# Mutating a minibinder against a bacterial DUF4286 family protein

The target was a bacterial DUF4286 family protein.

Target sequence: MYYIIYKDKLREGKSMEDFKNWLREYMPIQKEWGAKDFDVYKPLYGESNVFYVKYTVESLDKWKKGLESEMGRRLIEAINRLIDVAHVEVEVMEKIDMSGIELDQGI

Starting binder sequence: MKSLLDEMSEEEVKEFFADNLPIYGIIKGMGGDWLDDLTPEELKRFIKKLERKKIKNKGKYDKVLNRAIEILKEKLQ

The predicted pose of the binder on its target:
Amino acid sequence: MYYIIYKDKLREGKSMEDFKNWLREYMPIQKEWGAKDFDVYKPLYGESNVFYVKYTVESLDKWKKGLESEMGRRLIEAINRLIDVAHVEVEVMEKIDMSGIELDQGI
Amino acid sequence: MKSLLDEMSEEEVKEFFADNLPIYGIIKGMGGDWLDDLTPEELKRFIKKLERKKIKNKGKYDKVLNRAIEILKEKLQ
Repeated sequence: MYYIIYKDKLREGKSMEDFKNWLREYMPIQKEWGAKDFDVYKPLYGESNVFYVKYTVESLDKWKKGLESEMGRRLIEAINRLIDVAHVEVEVMEKIDMSGIELDQGI
Repeated sequence: MKSLLDEMSEEEVKEFFADNLPIYGIIKGMGGDWLDDLTPEELKRFIKKLERKKIKNKGKYDKVLNRAIEILKEKLQ
């Protein structure tokens, strides 16, 4: 599994509800591209109108091919209307194996 | 308008994607009319981001990044 985290900032006059509507529209195709899960976070401190979207994906190749498709073009153009593209940051990560370290050892 | 990435080989696009993921989607979408909705301030910030990416990439992708900047500068006029 790979984890792709987008740092996004809403454009002036856009809302989290606008982002939720975008996600409702495009999540089905992102699922076909191998998205297994997503999470959205709002920072409690720091910049206003910033949020983080984490996608859990099974294959970076499938994800990339999806973004290159015509539906990928539509998805990208639609999100680019909602977010300030100058502020976008992305991290692509794998989990480090932490087996043998338990938060609740012995309970 | 065709994507700025259409002039690149499949291997060049893969490399661009790996090196520039934060702006890949943005560059892919540069042919769209969503650019017409951007304010002058948003356009200027976007140009600054692309100029910083040119420096970070040490000129490797200047052909596509310069073209993207050119498109944005035309929208400012």

All structures and binding outcomes here were predicted by computation, with no measurements behind them.

## 1. T39Q

The binder's loop residue T39 had no steady contact with the target. When T39Q was modeled, it appeared to leave binding about the same. Glutamine found no lasting partner either, and the starting design remained the parent sequence.

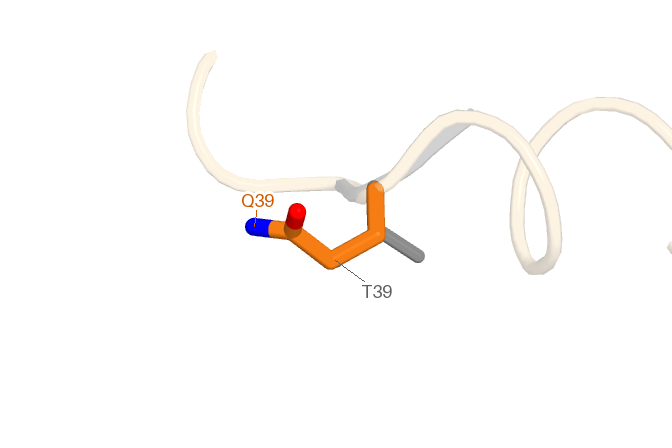
T39Q, with the old side chain gray and the new one orange; target residues, blue in close-ups, are too distant to appear here. Dashes in these pictures mark polar contacts in a single prediction; the text goes by what most predictions agree on, which may be fewer bonds.

## 2. P22D

P22, in binder helix 2, rested against target V90. Introducing P22D greatly raised the predicted affinity, and this mutant became the parent sequence. Aspartate only grazed target V85, V88, E89 and V90. Elsewhere, the binder's G25 backbone gained a hydrogen bond to target N80 and its F46 reached target A86, while its W34 and K49 lost contact with target V85. These shifts did not readily explain so large a gain.

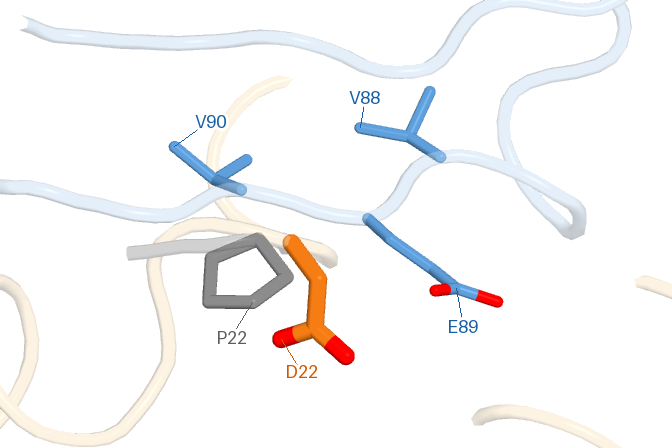
P22D with target V88, E89 and V90.

## 3. W34D

W34, in binder helix 3, lay against target E77, N80 and R81. Introduced into this binder, W34D was a major setback for predicted binding and was dropped. Aspartate could not be placed reliably. Losing the broad indole ring probably removed an important support against the target helix.

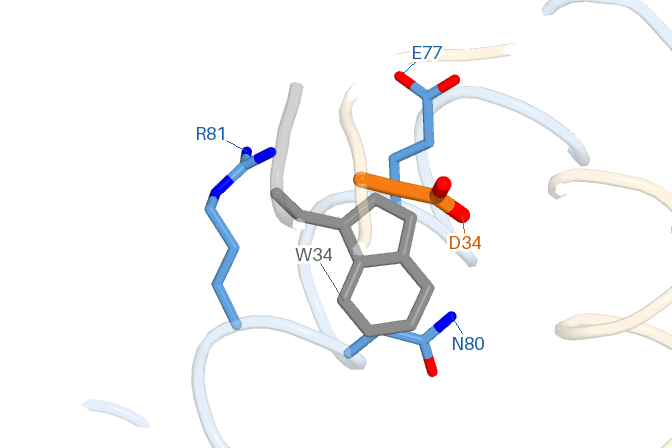
W34D with target E77, N80 and R81.

## 4. D22Y

Binder D22 only skimmed target V85, V88, E89 and V90. With D22Y, affinity was expected to decrease sharply, so aspartate stayed. Tyrosine pressed against target V85, V88 and V90 and hydrogen-bonded to the V85 backbone. However, binder Y24, G25 and K28 lost contacts with target I76, N80 and R73, respectively. The ring may have displaced helix 2, though the contacts did not establish a cause.

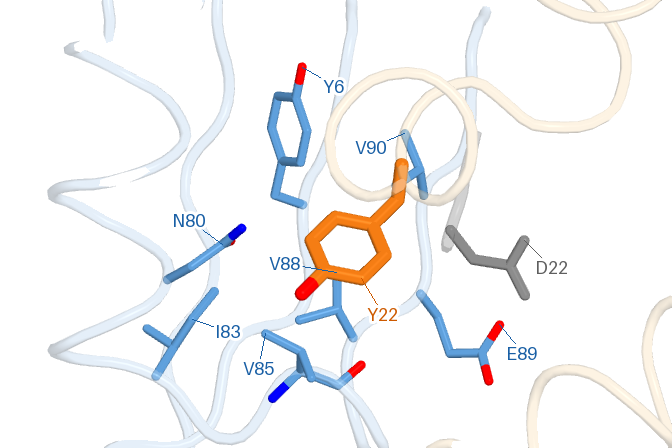
D22Y with target residues including V85, V88 and V90.

## 5. F46R

F46, in binder helix 4, covered target V85 and A86. The F46R mutant was predicted to be strongly affinity-lowering and was set aside. Arginine's placement was uncertain, but its charged group was probably a poor substitute for an aromatic ring on this nonpolar patch.

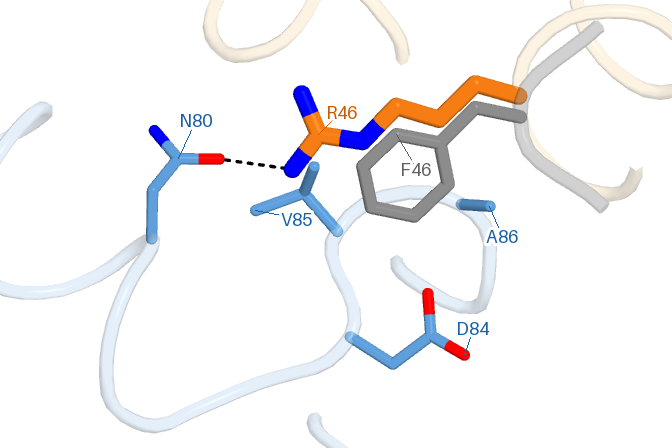
F46R with target N80, D84, V85 and A86.

## 6. G32K

G32, in a binder loop, just brushed target E77. Modeling G32K suggested severely impaired binding, so glycine was retained. Lysine lay against target E77 but also approached the positive charge of target R73, and binder K28 lost its packing against that arginine. Repulsion was a plausible cause, perhaps compounded by the loss of glycine's backbone freedom.

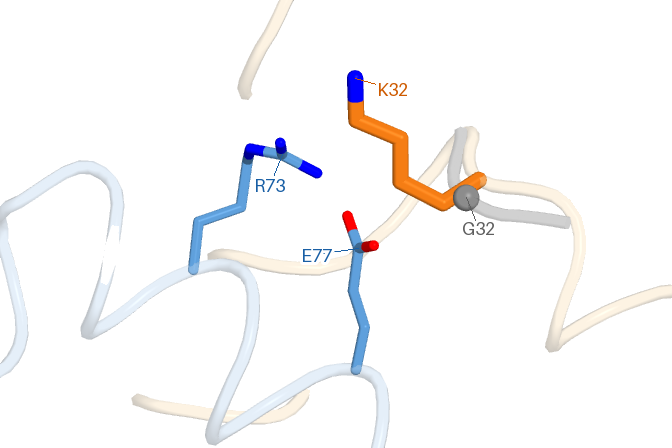
G32K with target R73 and E77.

## 7. D22A

D22A removed the carboxylate from binder D22, which lightly touched target V85 and V88 through V90. Introducing it lowered the predicted affinity greatly, and the parent sequence was kept. Alanine contacted target V90, as proline had, and the binder lost its G25 bond to target N80 and its F46 contact with target A86. Since proline, tyrosine and alanine all fared far worse, the advantage probably came from aspartate's charge or polar shape, beyond small size or the removal of proline.

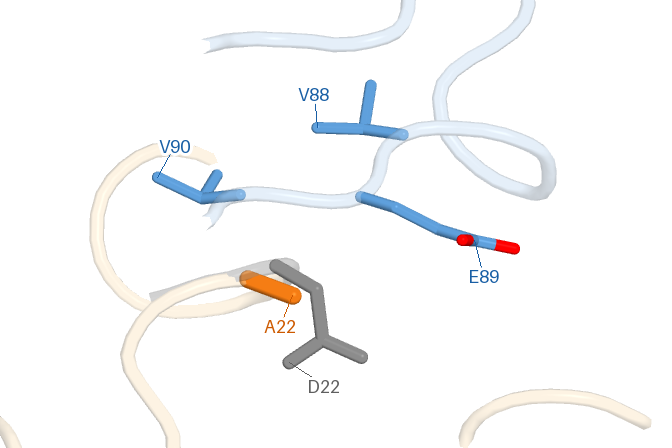
D22A with target V88, E89 and V90.

## 8. I26P

I26, in binder helix 2, sat against target V85. In this binder, I26P was an improvement for predicted binding and joined P22D in the parent sequence. Proline kept the V85 contact, binder W34 regained its own, and binder L38 reached target R11, although helix 2 lost some contacts. Proline usually disrupts helices, but here its constrained backbone may have settled the neighboring segments more favorably.

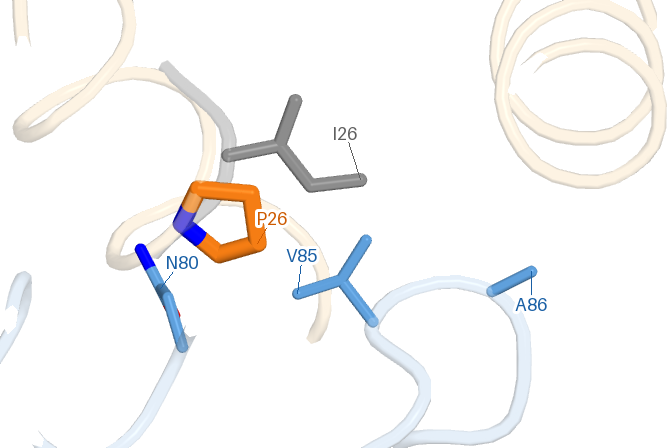
I26P with target N80, V85 and A86.

## 9. K28L

K28, in binder helix 2, touched target E68 and I76 and hydrogen-bonded to the E68 backbone, while its own backbone bonded to target R73. With K28L, affinity was expected to increase, and the mutation entered the parent sequence. Leucine gave up the E68 hydrogen bond, kept the other contacts and added target L67. Binder Y24 also engaged target K64 and E68, while binder F17 left L67. A nonpolar side chain probably suited the surface formed by L67 and I76 better.

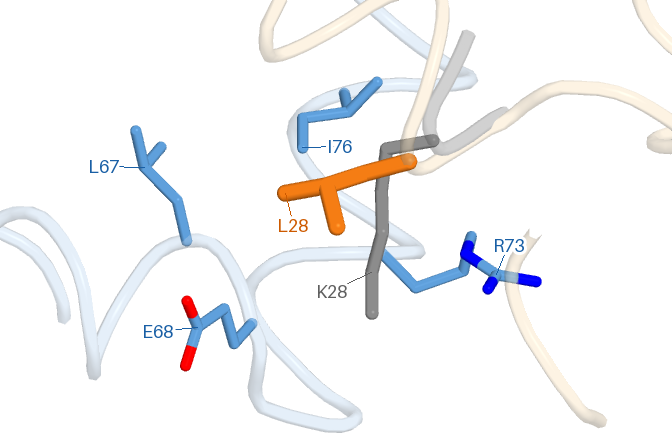
K28L with target L67, E68, R73 and I76.

## 10. L38Y

The binder's loop residue L38 leaned on target R11. The L38Y mutant was predicted to be roughly affinity-preserving and was not adopted. Tyrosine touched target R11 and V85 and hydrogen-bonded to the target backbone at N80, I83 and V85. Any benefit may have been offset by the cost of displacing water, or by binder E42 now lying near the similarly charged target D84.

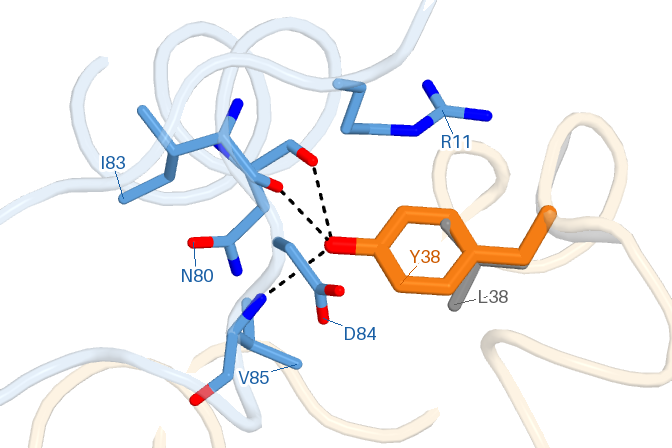
L38Y with target R11, N80, I83, D84 and V85.

## 11. E42M

E42, in binder helix 4, lay against target R11 and formed a salt bridge with it. When E42M was modeled, it appeared to impair binding, so glutamate stayed. Methionine still touched R11 but could not pair with its charge, suggesting that the salt bridge mattered beyond simple contact.

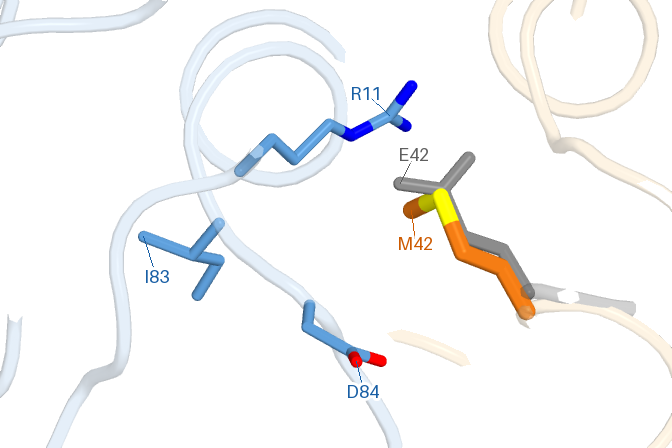
E42M with target R11, I83 and D84.

## 12. E10D

E10, in binder helix 1, had no persistent target partner. Introducing E10D kept the predicted affinity about level, and the parent sequence stood. Aspartate likewise made no steady contact, so shortening this side chain probably changed little at the interface.

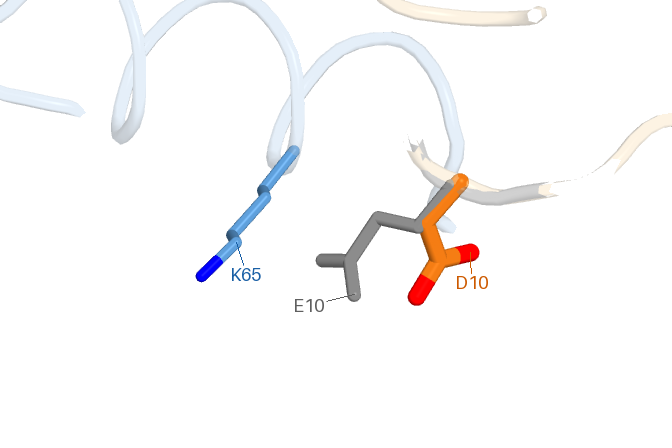
E10D with target K65.

## 13. K49L

K49, in binder helix 4, touched target A86 and hydrogen-bonded to the target backbone at A86 and V88. Introduced here, K49L was a setback for predicted binding and was not kept. Leucine still touched A86 but lost the hydrogen bonds, and binder E42 and F46 lost some packing. Unlike position 28, this site seemed to need lysine's ability to donate hydrogen bonds.

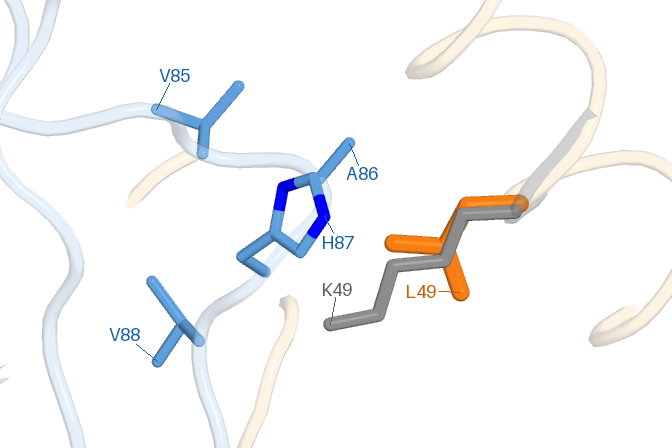
K49L with target V85, A86, H87 and V88.

## 14. W34D

W34D was now made in a parent sequence where binder W34 spanned target E77, N80, R81 and V85. Affinity was again expected to decrease steeply, and tryptophan was retained. Aspartate touched E77, N80 and R81 and hydrogen-bonded to N80, but lost V85 and brought a negative charge close to E77. Reduced nonpolar coverage and repulsion probably outweighed both that bond and a new salt bridge between binder D33 and target R81.

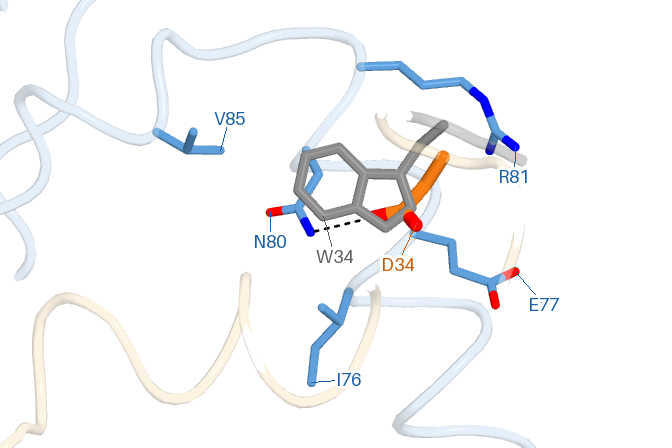
W34D with target I76, E77, N80, R81 and V85.

## 15. V13I

V13, in binder helix 1, made glancing contact with target K64 and E68. The V13I mutant was computed to be essentially affinity-preserving, and valine stayed. Isoleucine touched the same residues just as lightly, probably too far out for its extra carbon to matter.

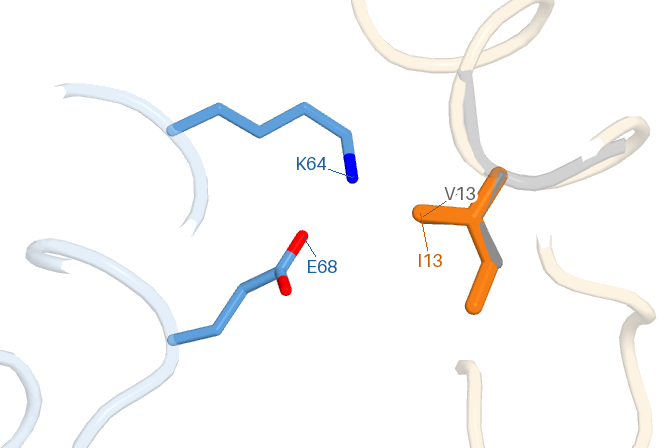
V13I with target K64 and E68.

## 16. D37E

D37, in binder helix 3, hydrogen-bonded through its backbone to target R11. Modeled in this setting, D37E appeared to leave binding about the same and was not carried forward. Glutamate kept that bond and reached target R81, adding packing and a salt bridge. Competition from water may have limited the value of the new charge pair.

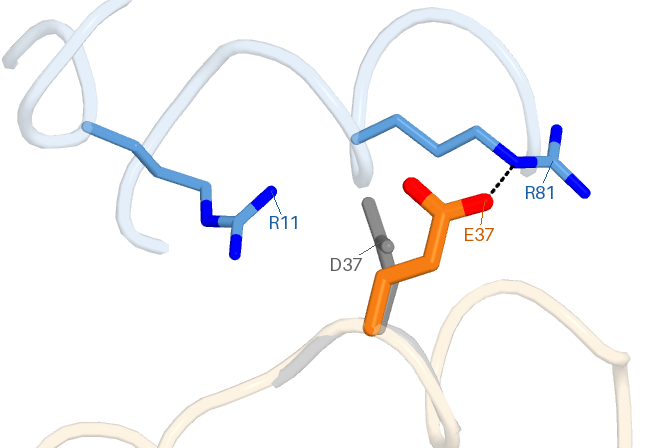
D37E with target R11 and R81.

## The final design and what the target favored

The best design carried P22D, I26P and K28L. It was predicted to bind far better than the start, and its interface was modeled with confidence.

Final binder sequence: MKSLLDEMSEEEVKEFFADNLDIYGPILGMGGDWLDDLTPEELKRFIKKLERKKIKNKGKYDKVLNRAIEILKEKLQ

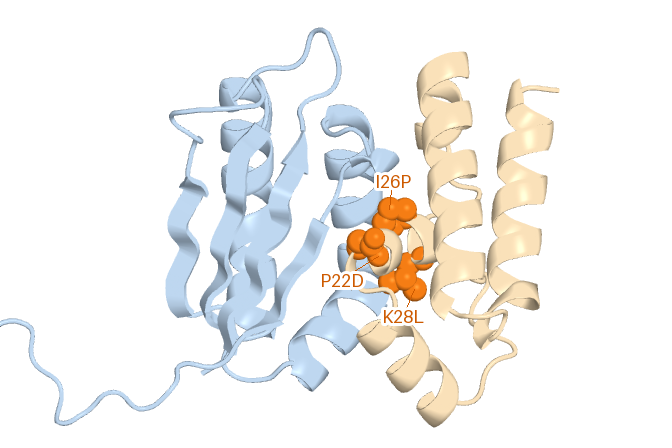
The final complex, with the target pale blue, the binder pale orange and side chains that differ from the start as orange spheres.

The predictions favored aromatic side chains at binder positions 34 and 46: tryptophan across target E77, N80, R81 and V85, and phenylalanine over target V85 and A86. In binder helix 2, they favored aspartate at 22 beside target V88, proline at 26 against target V85, and nonpolar leucine at 28 against target L67 and I76. In helix 4, they preferred an acidic E42 paired with target R11, and K49 donating hydrogen bonds to the target backbone at A86 and V88.

The predictions disfavored exchanging the binder's W34 or F46 for the charged residues tried, replacing E42 or K49 with nonpolar ones, putting proline, alanine or tyrosine at 22, and placing lysine at 32 near target R73. Extra contacts at binder positions 37 and 38 brought no clear predicted gain.